# Side-chain swaps in a nanobody against a cyclophilin-like protein

Our target is a bacterial cyclophilin-like domain-containing protein.

Target sequence: MKADMRIKSDVYSITLNNTKAAKDFAAMMPITLTLEDYAGSEKISDLPSRLDRSDSPAGTDAKKGDIAYYAPWGNIALFYGDARFAHGLVALGKIDEGSKMLSLYGNRFEATFEISE

Starting nanobody, numbered sequentially along the chain: EVQLVESGGGVVQPGGSLRLSCAASGFTSSNSITYWYRQAAGIERELIAAIDDNSKGKYVDSVKGRFTISRDNSENTMYLQMNSLRAEDTGLYYCARLENALSMFADMSDLDSWGQGTLVTVSS

The two are predicted to dock like this:
């Protein structure tokens, strides 16, 4: 499933996986999230509701460009650096290209997610 | 090397409040995170809350709206204010720290320092 992420005038293509969690995230779209930087490796935002992770592994690692959900906090994370394995981290998909540009938008910015076809 | 000491545990009635403290001694790094975990009898430790060095707090759903994590920048002390306590909140409460953190989340086994715990009992 494809979606677009718009930040200011920039548009990034996103590919979501087929998990229930990824479908739940897609069902929230169109959605605008305020992303905040943490540790220079990820941008995070709380989601308005929990995602169904019943068909996802108990944990995963993440790599640059990945999109994940951290179930204990209920937040989405966009990675522009790698993250080690953590229980409760749920893979949703990835930013197809340009994830390193996330570091250039400052500590706090809005991103609008919308399903594409 | 960081050493952590929890205090403030006790016995309280349902609906009551307690304030736990976590005093840290030793050097703190940049991007440190302090976590609160709790452990009920016969159950694994469970994550409750975290606070980073910019006072940004995160909470699990079971305590959102009832618990507040905070810090005193001048004393290397973190606090957990627990309001509207319930019997299910009974347990041994631990603080833990991650130095040089790269994210707000981490597995328990990756945490650098743990306190010995303070007991909270909520009973009628």
């Amino acid at each position: 499933m494809k979606a677009d992420m718009r930040i200011k005038s920039d548009v990034y293509s996103i590919t979501l996986n087929n998990t229930k969690a990824a479908k739940d995230f897609a069902a929230m779209m169109p959605i605008t999230l305020t992303l905040e930087d943490y540790a220079g490796s990820e941008k995070i935002s709380d989601l308005p509701s929990r995602l169904d992770r019943s068909d996802s592994p108990a944990g995963t690692d993440a790599k640059k460009g990945d999109i994940a959900y951290y179930a204990p906090w209920g937040n989405i994370a966009l990675f522009y650096g790698d993250a080690r394995f953590a229980h409760g981290l749920v893979a949703l998909g990835k930013i197809d290209e340009g994830s390193k540009m996330l570091s250039l938008y400052g500590n706090r910015f809005e991103a609008t997610f919308e399903i594409s076809e | 090397e960081v050493q952590l000491v929890e205090s403030g545990g006790g016995v309280v009635q349902p609906g009551g409040s307690l304030r736990l403290s976590c005093a840290a001694s030793g050097f703190t790094s940049s991007n440190s995170i302090t976590y609160w975990y709790r452990q009920a009898a016969g159950i694994e430790r469970e994550l409750i809350a975290a606070i980073d060095d910019n006072s940004k707090g995160k909470y699990v759903d079971s305590v959102k709206g009832r618990f507040t994590i905070s810090r005193d920048n001048s004393e290397n002390t973190m606090y957990l204010q627990m309001n509207s306590l319930r019997a299910e909140d009974t347990g041994l409460y631990y603080c833990a720290r991650l130095e040089n953190a790269l994210s707000m989340f981490a597995d328990m086994s990756d945490l650098d320092s743990w306190g010995q715990g303070t007991l909270v009992t909520v009973s009628s």

Every structure and outcome here is a computed prediction, with no binding measurement behind it.

1. We begin with T34M in CDR1, where the binder's Thr34 has no steady contact with the target. By the score, the mutant is inferior to the starting design, which remains the current lead. No reliable bound arrangement emerges, so contacts cannot tell us why. Perhaps the longer methionine disturbs the nanobody's own packing.

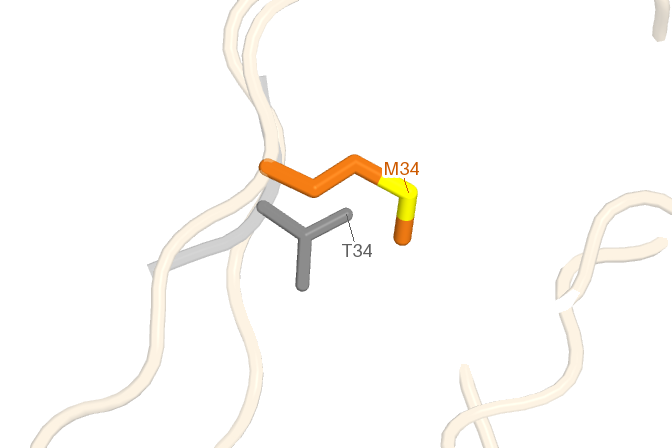
T34M is shown with no target residue near enough to draw; in close-ups the old side chain is gray, the new one orange and target residues blue. Here and below, any dashes link polar atoms that lie close in one sampled model; the text follows the consensus of the predictions, so the two can differ.

2. Next is D52M in CDR2, where Asp52 rests against the target's Tyr38. This mutant is superior by the score and becomes the current lead. Met52 reaches both Tyr38 and Ala39, and a flexible, nonpolar side chain probably suits that ring and methyl group better than a carboxylate does. The binder's Ser55 and Lys58 also meet Tyr38, and its Leu102 adds a backbone-to-backbone hydrogen bond with target Ser41. In exchange, binder Ile33, Met104 and Phe105 lose their respective links to target Tyr38, Trp73 and Ala86.

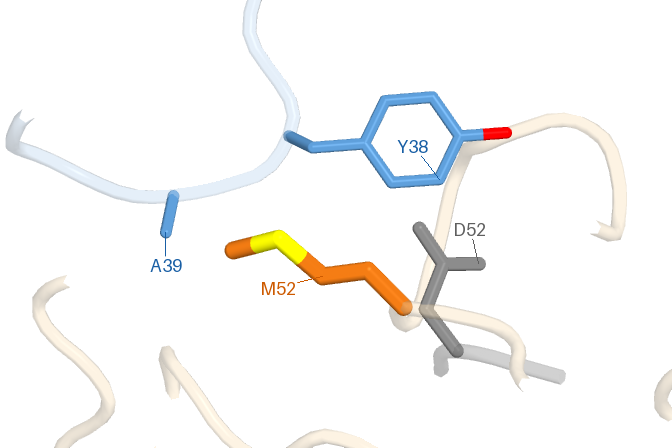
D52M is shown with the target's Tyr38 and Ala39.

3. With Met52 carried forward, Y59A removes a CDR2 ring that only grazes the target's Pro72 and Trp73. The score puts it about level with the current lead. Ala59 grazes the same pair, while binder Asp61 settles against target Arg50 and binder Lys64 hydrogen-bonds to the Trp73 backbone. The ring apparently contributes little to the interface.

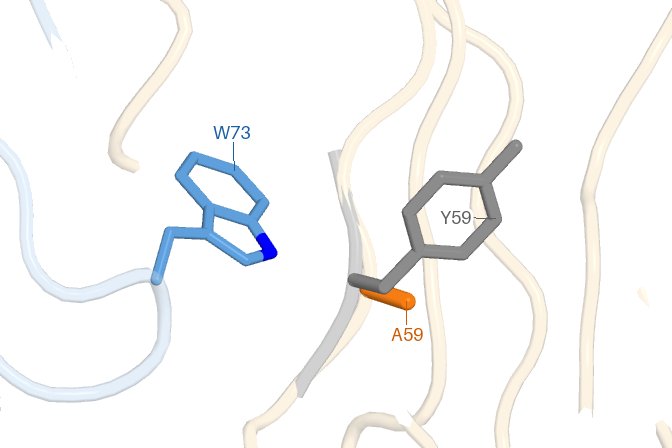
Y59A appears beside the target's Trp73.

4. S55N puts an amide in place of a CDR2 serine that lies against the target's Tyr38. The result is essentially a tie, and we keep serine. Asn55 has no steady partner on the target, which suggests that this particular contact with Tyr38 is dispensable.

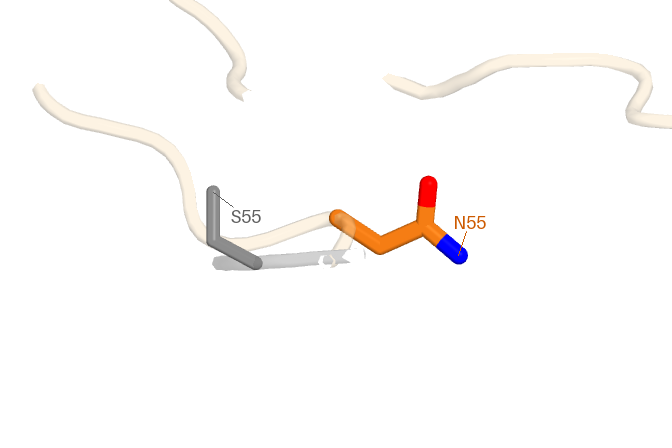
S55N is shown with the old binder laid onto the new pose and no target residue near enough to draw.

5. In CDR3, L102D replaces a leucine that hydrogen-bonds through its backbone to the target's Ser41. By the score, mutant and current lead are comparable, so leucine stays. Asp102 keeps a backbone hydrogen bond to Ser41, though the backbone-to-backbone one goes. Because the main chain does the contacting, the side chain probably matters little here.

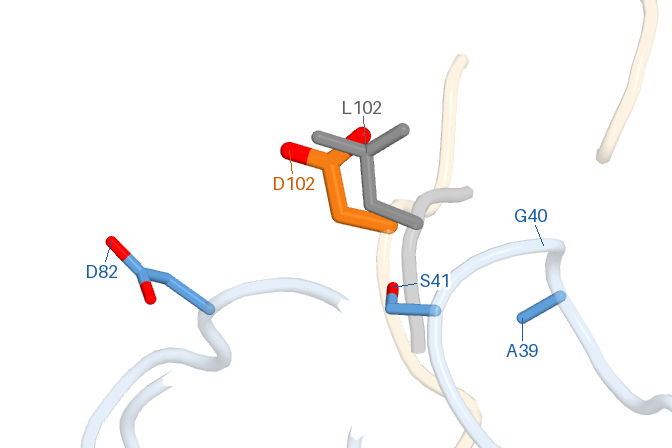
L102D is drawn with the target's Ala39, Gly40, Ser41 and Asp82.

6. Y35F takes the hydroxyl off a CDR1 tyrosine that makes no steady target contact. The mutant is far superior by the score, so the current lead now carries D52M+Y35F. Phe35 has no steady contact either, and the changes lie elsewhere. Binder Met104 regains its backbone hydrogen bond to target Trp73, and binder Phe105 trades target Glu42 for Ala86. Binder Lys58 leaves target Tyr38, and binder Leu102 loses its backbone-to-backbone bond with target Ser41. These shifts hardly explain so large a gain. One possibility is that the hydroxyl was being buried without a good hydrogen-bond partner.

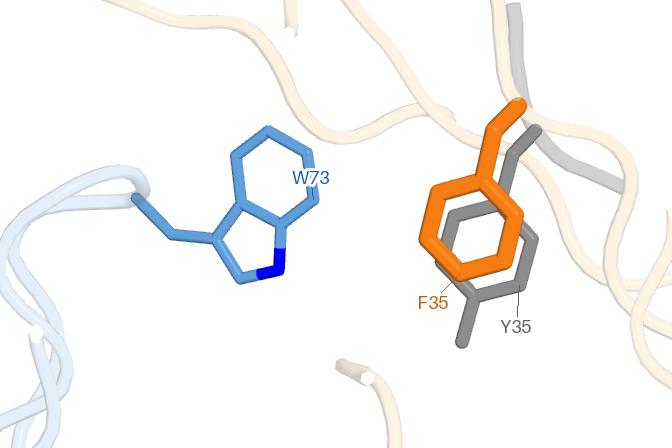
Y35F is shown near the target's Trp73.

7. D107G removes a CDR3 aspartate that sits against the target's Ala86 and His87, hydrogen-bonding to both the backbone and the side chain of that histidine. By the score this is far inferior, and the current lead stands. The mutant cannot be placed on the target with confidence. Glycine likely gives up a polar anchor and may also loosen the loop.

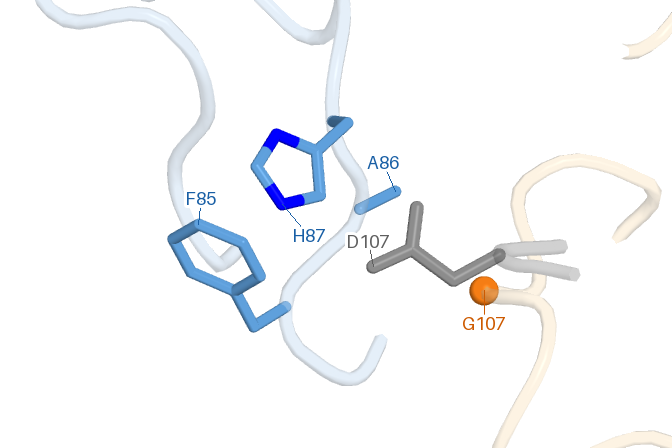
D107G appears with the target's Phe85, Ala86 and His87.

8. Now consider K58G in CDR2. Lys58 forms a salt bridge with the target's Asp46 and lies along its Trp73. The mutant proves far inferior by the score and is dropped. No dependable complex is predicted, plausibly because glycine supplies neither the charge for the acid nor the hydrocarbon stem for the ring.

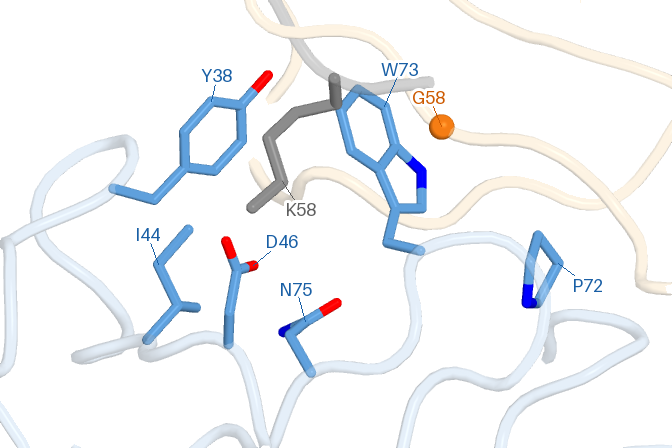
K58G is drawn among the target's Tyr38, Ile44, Asp46, Pro72, Trp73 and Asn75.

9. D107T puts threonine where the binder's aspartate meets target Ala86 and hydrogen-bonds to His87. Against the current lead it is far inferior by the score, so aspartate stays. The binding mode is left uncertain. A neutral hydroxyl seemingly cannot stand in for a carboxylate, whose oxygens can accept hydrogen bonds from different directions.

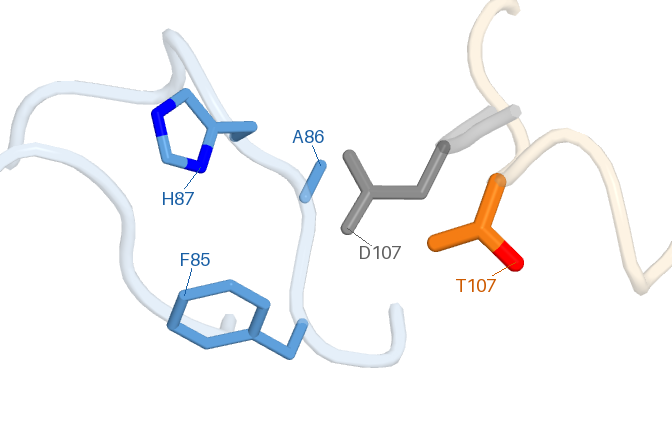
D107T is shown beside the target's Phe85, Ala86 and His87.

10. D107I offers a hydrophobic side chain to the same target pair, Ala86 and His87, in place of the aspartate. It too is far inferior by the score and is set aside. Again no trustworthy pose emerges. Taken with glycine and threonine, this suggests that the position depends on aspartate's hydrogen bonding, which bulk does not replace.

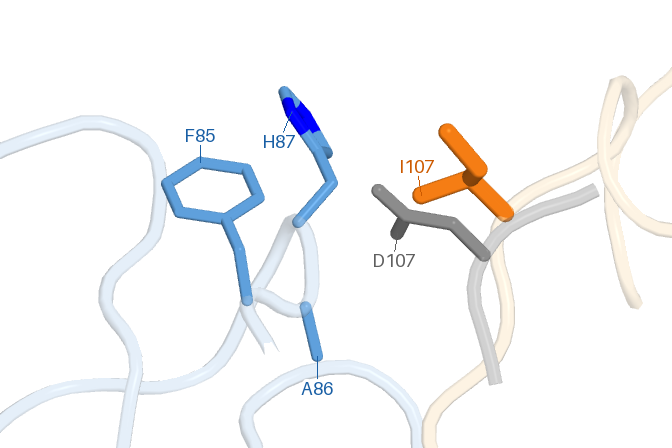
D107I is drawn with the target's Phe85, Ala86 and His87.

11. F105L changes the CDR3 phenylalanine that nestles among the target's Tyr70, Phe79, Ala86 and Leu89. The score rates this mutant far inferior, and we retain phenylalanine. There is no convincing bound structure to inspect. Leucine is hydrophobic too, but it probably lacks the size and flat face needed to fill this partly aromatic pocket.

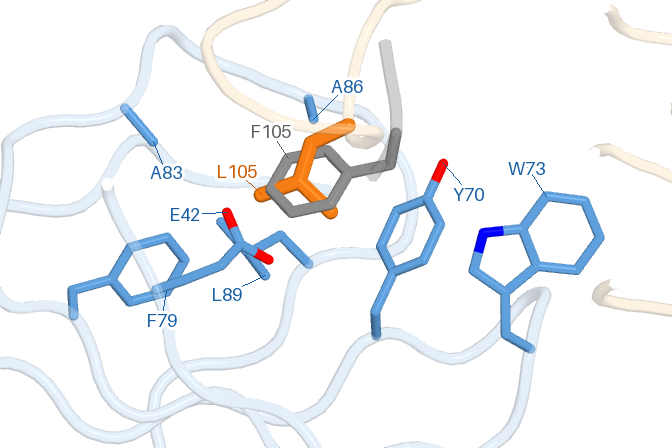
F105L appears among target residues including Tyr70, Phe79, Ala86 and Leu89.

12. K58Q gives CDR2 a fairly long, neutral side chain where lysine pairs with target Asp46 and leans on Trp73. The outcome is far inferior by the score, leaving the current lead unchanged. Gln58 still touches Trp73 but forms no salt bridge, and the binder's Lys56 takes up Asp46 instead. With the glycine result, this points to a need for positive charge at position 58 itself.

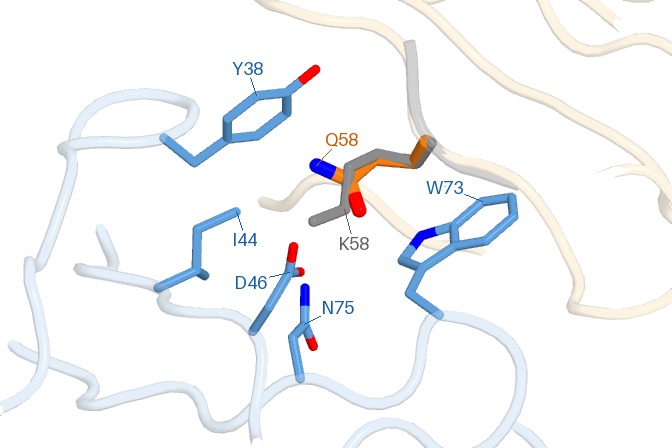
K58Q is shown with the target's Tyr38, Ile44, Asp46, Trp73 and Asn75.

13. D110Q neutralizes a CDR3 aspartate that forms a salt bridge with the target's Arg84. The score is about unchanged, and the swap is not adopted. Gln110 lies against Arg84 and hydrogen-bonds to the backbone of target Phe85. These contacts may make up for the lost charge pair.

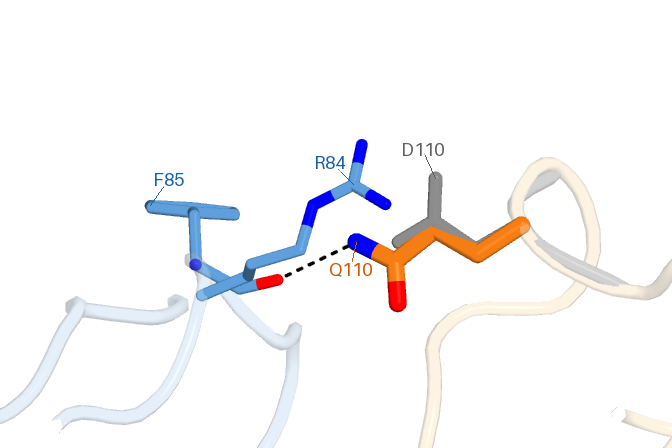
D110Q appears beside the target's Arg84 and Phe85.

14. K56R alters a CDR2 lysine that only brushes the target's Glu36 and Tyr38 in the current lead. The mutant comes out roughly even by the score, so lysine stays. Arg56 makes a salt bridge with Glu36, and binder Met104 gains contact with target Ile44. However, the new arginine also approaches the target's Arg108, and that repulsion may cancel the benefit.

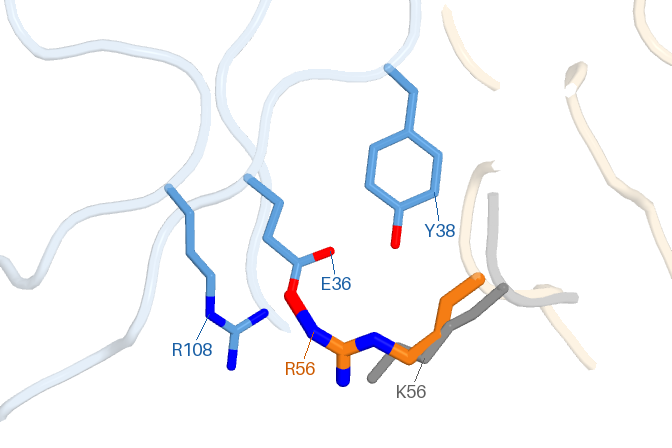
K56R is drawn with the target's Glu36, Tyr38 and Arg108.

15. A50Y introduces an aromatic ring in CDR2, where alanine's methyl group touches the target's Trp73. By the score, the mutant is far inferior, and we keep alanine. The prediction yields no secure placement. The likeliest reading is that Trp73 already occupies the space a tyrosine would need.

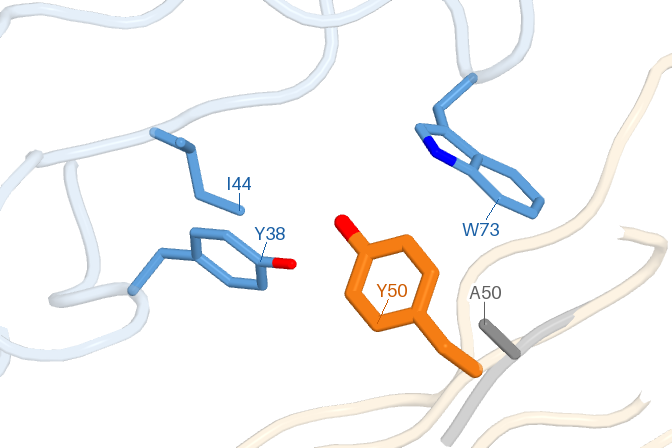
A50Y is shown with the target's Tyr38, Ile44 and Trp73.

16. F105Y adds a hydroxyl to the CDR3 ring held by target Tyr70, Phe79, Ala86 and Leu89. This mutant is far inferior by the score and is not kept. Tyr105 hydrogen-bonds to the target's Glu42 and Asn75 and contacts Glu42, Tyr70, Ala77, Phe79 and Leu89. Next door, however, binder Met104 loses its backbone hydrogen bonds to target Glu42 and Trp73. Accommodating the hydroxyl probably shifts the loop, at a cost that the new bonds do not repay.

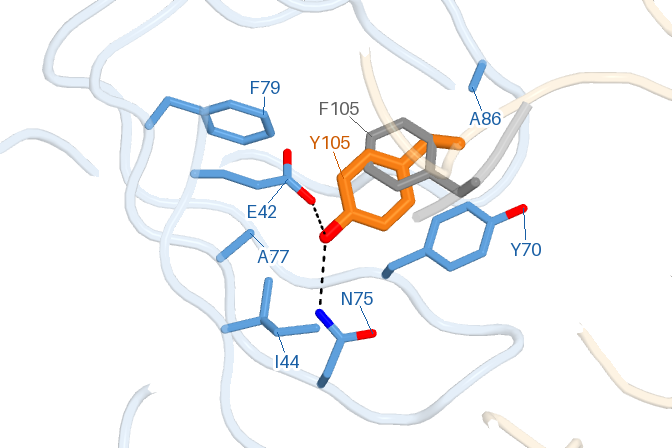
F105Y appears among target residues including Glu42, Tyr70, Asn75, Ala77 and Phe79.

17. S55G removes the small CDR2 side chain that rests on the target's Tyr38. It is inferior by the score, and the current lead holds. Gly55 has no steady contact, and binder Met52 loses target Ala39, although binder Ile33 and Ala101 now touch Tyr38 and binder Met104 reaches target Ile44. Asparagine also gave up the Tyr38 contact without penalty, so a likelier cause is that glycine's flexibility unsettles the loop.

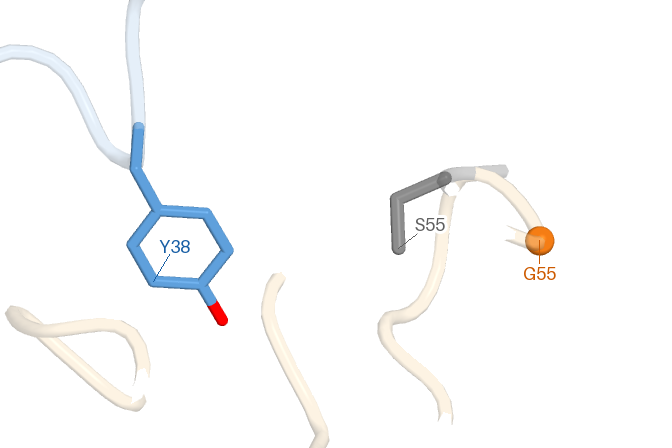
S55G is drawn beside the target's Tyr38.

The best design overall is D52M+Y35F, from mutant 6. It is far superior to the start by the score, and its interface is predicted with moderate confidence.

Final sequence: EVQLVESGGGVVQPGGSLRLSCAASGFTSSNSITFWYRQAAGIERELIAAIMDNSKGKYVDSVKGRFTISRDNSENTMYLQMNSLRAEDTGLYYCARLENALSMFADMSDLDSWGQGTLVTVSS

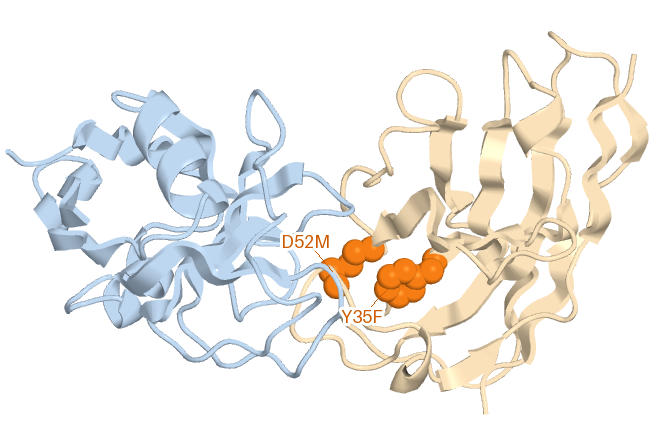
The whole final complex is shown with the target pale blue, the binder pale orange and the changed side chains, Phe35 and Met52, as orange spheres.

So what does this target want? The predictions favor an interface carried by the binder's Phe105, Asp107 and Lys58. Position 105 needs a plain aromatic ring for the target pocket of Tyr70, Phe79, Ala86 and Leu89. Position 107 needs a carboxylate to hydrogen-bond with target His87, and position 58 a long, positive side chain that pairs with target Asp46 while lying along Trp73.

Around these anchors, the predictions favor a small residue at binder position 50, a nonpolar methionine at 52 against target Tyr38 and Ala39, and phenylalanine over tyrosine at 35, even without a steady contact. Binder positions 56, 59, 102 and 110 tolerate the swaps tried but gain nothing clear from them.

They argue against bulk at binder position 50, methionine at 34, glycine at 55, removing the charge at 58 or 107, and either leucine or tyrosine at 105. An added hydrogen bond or salt bridge does not by itself improve predicted binding, so always check what it displaces and which charges sit nearby.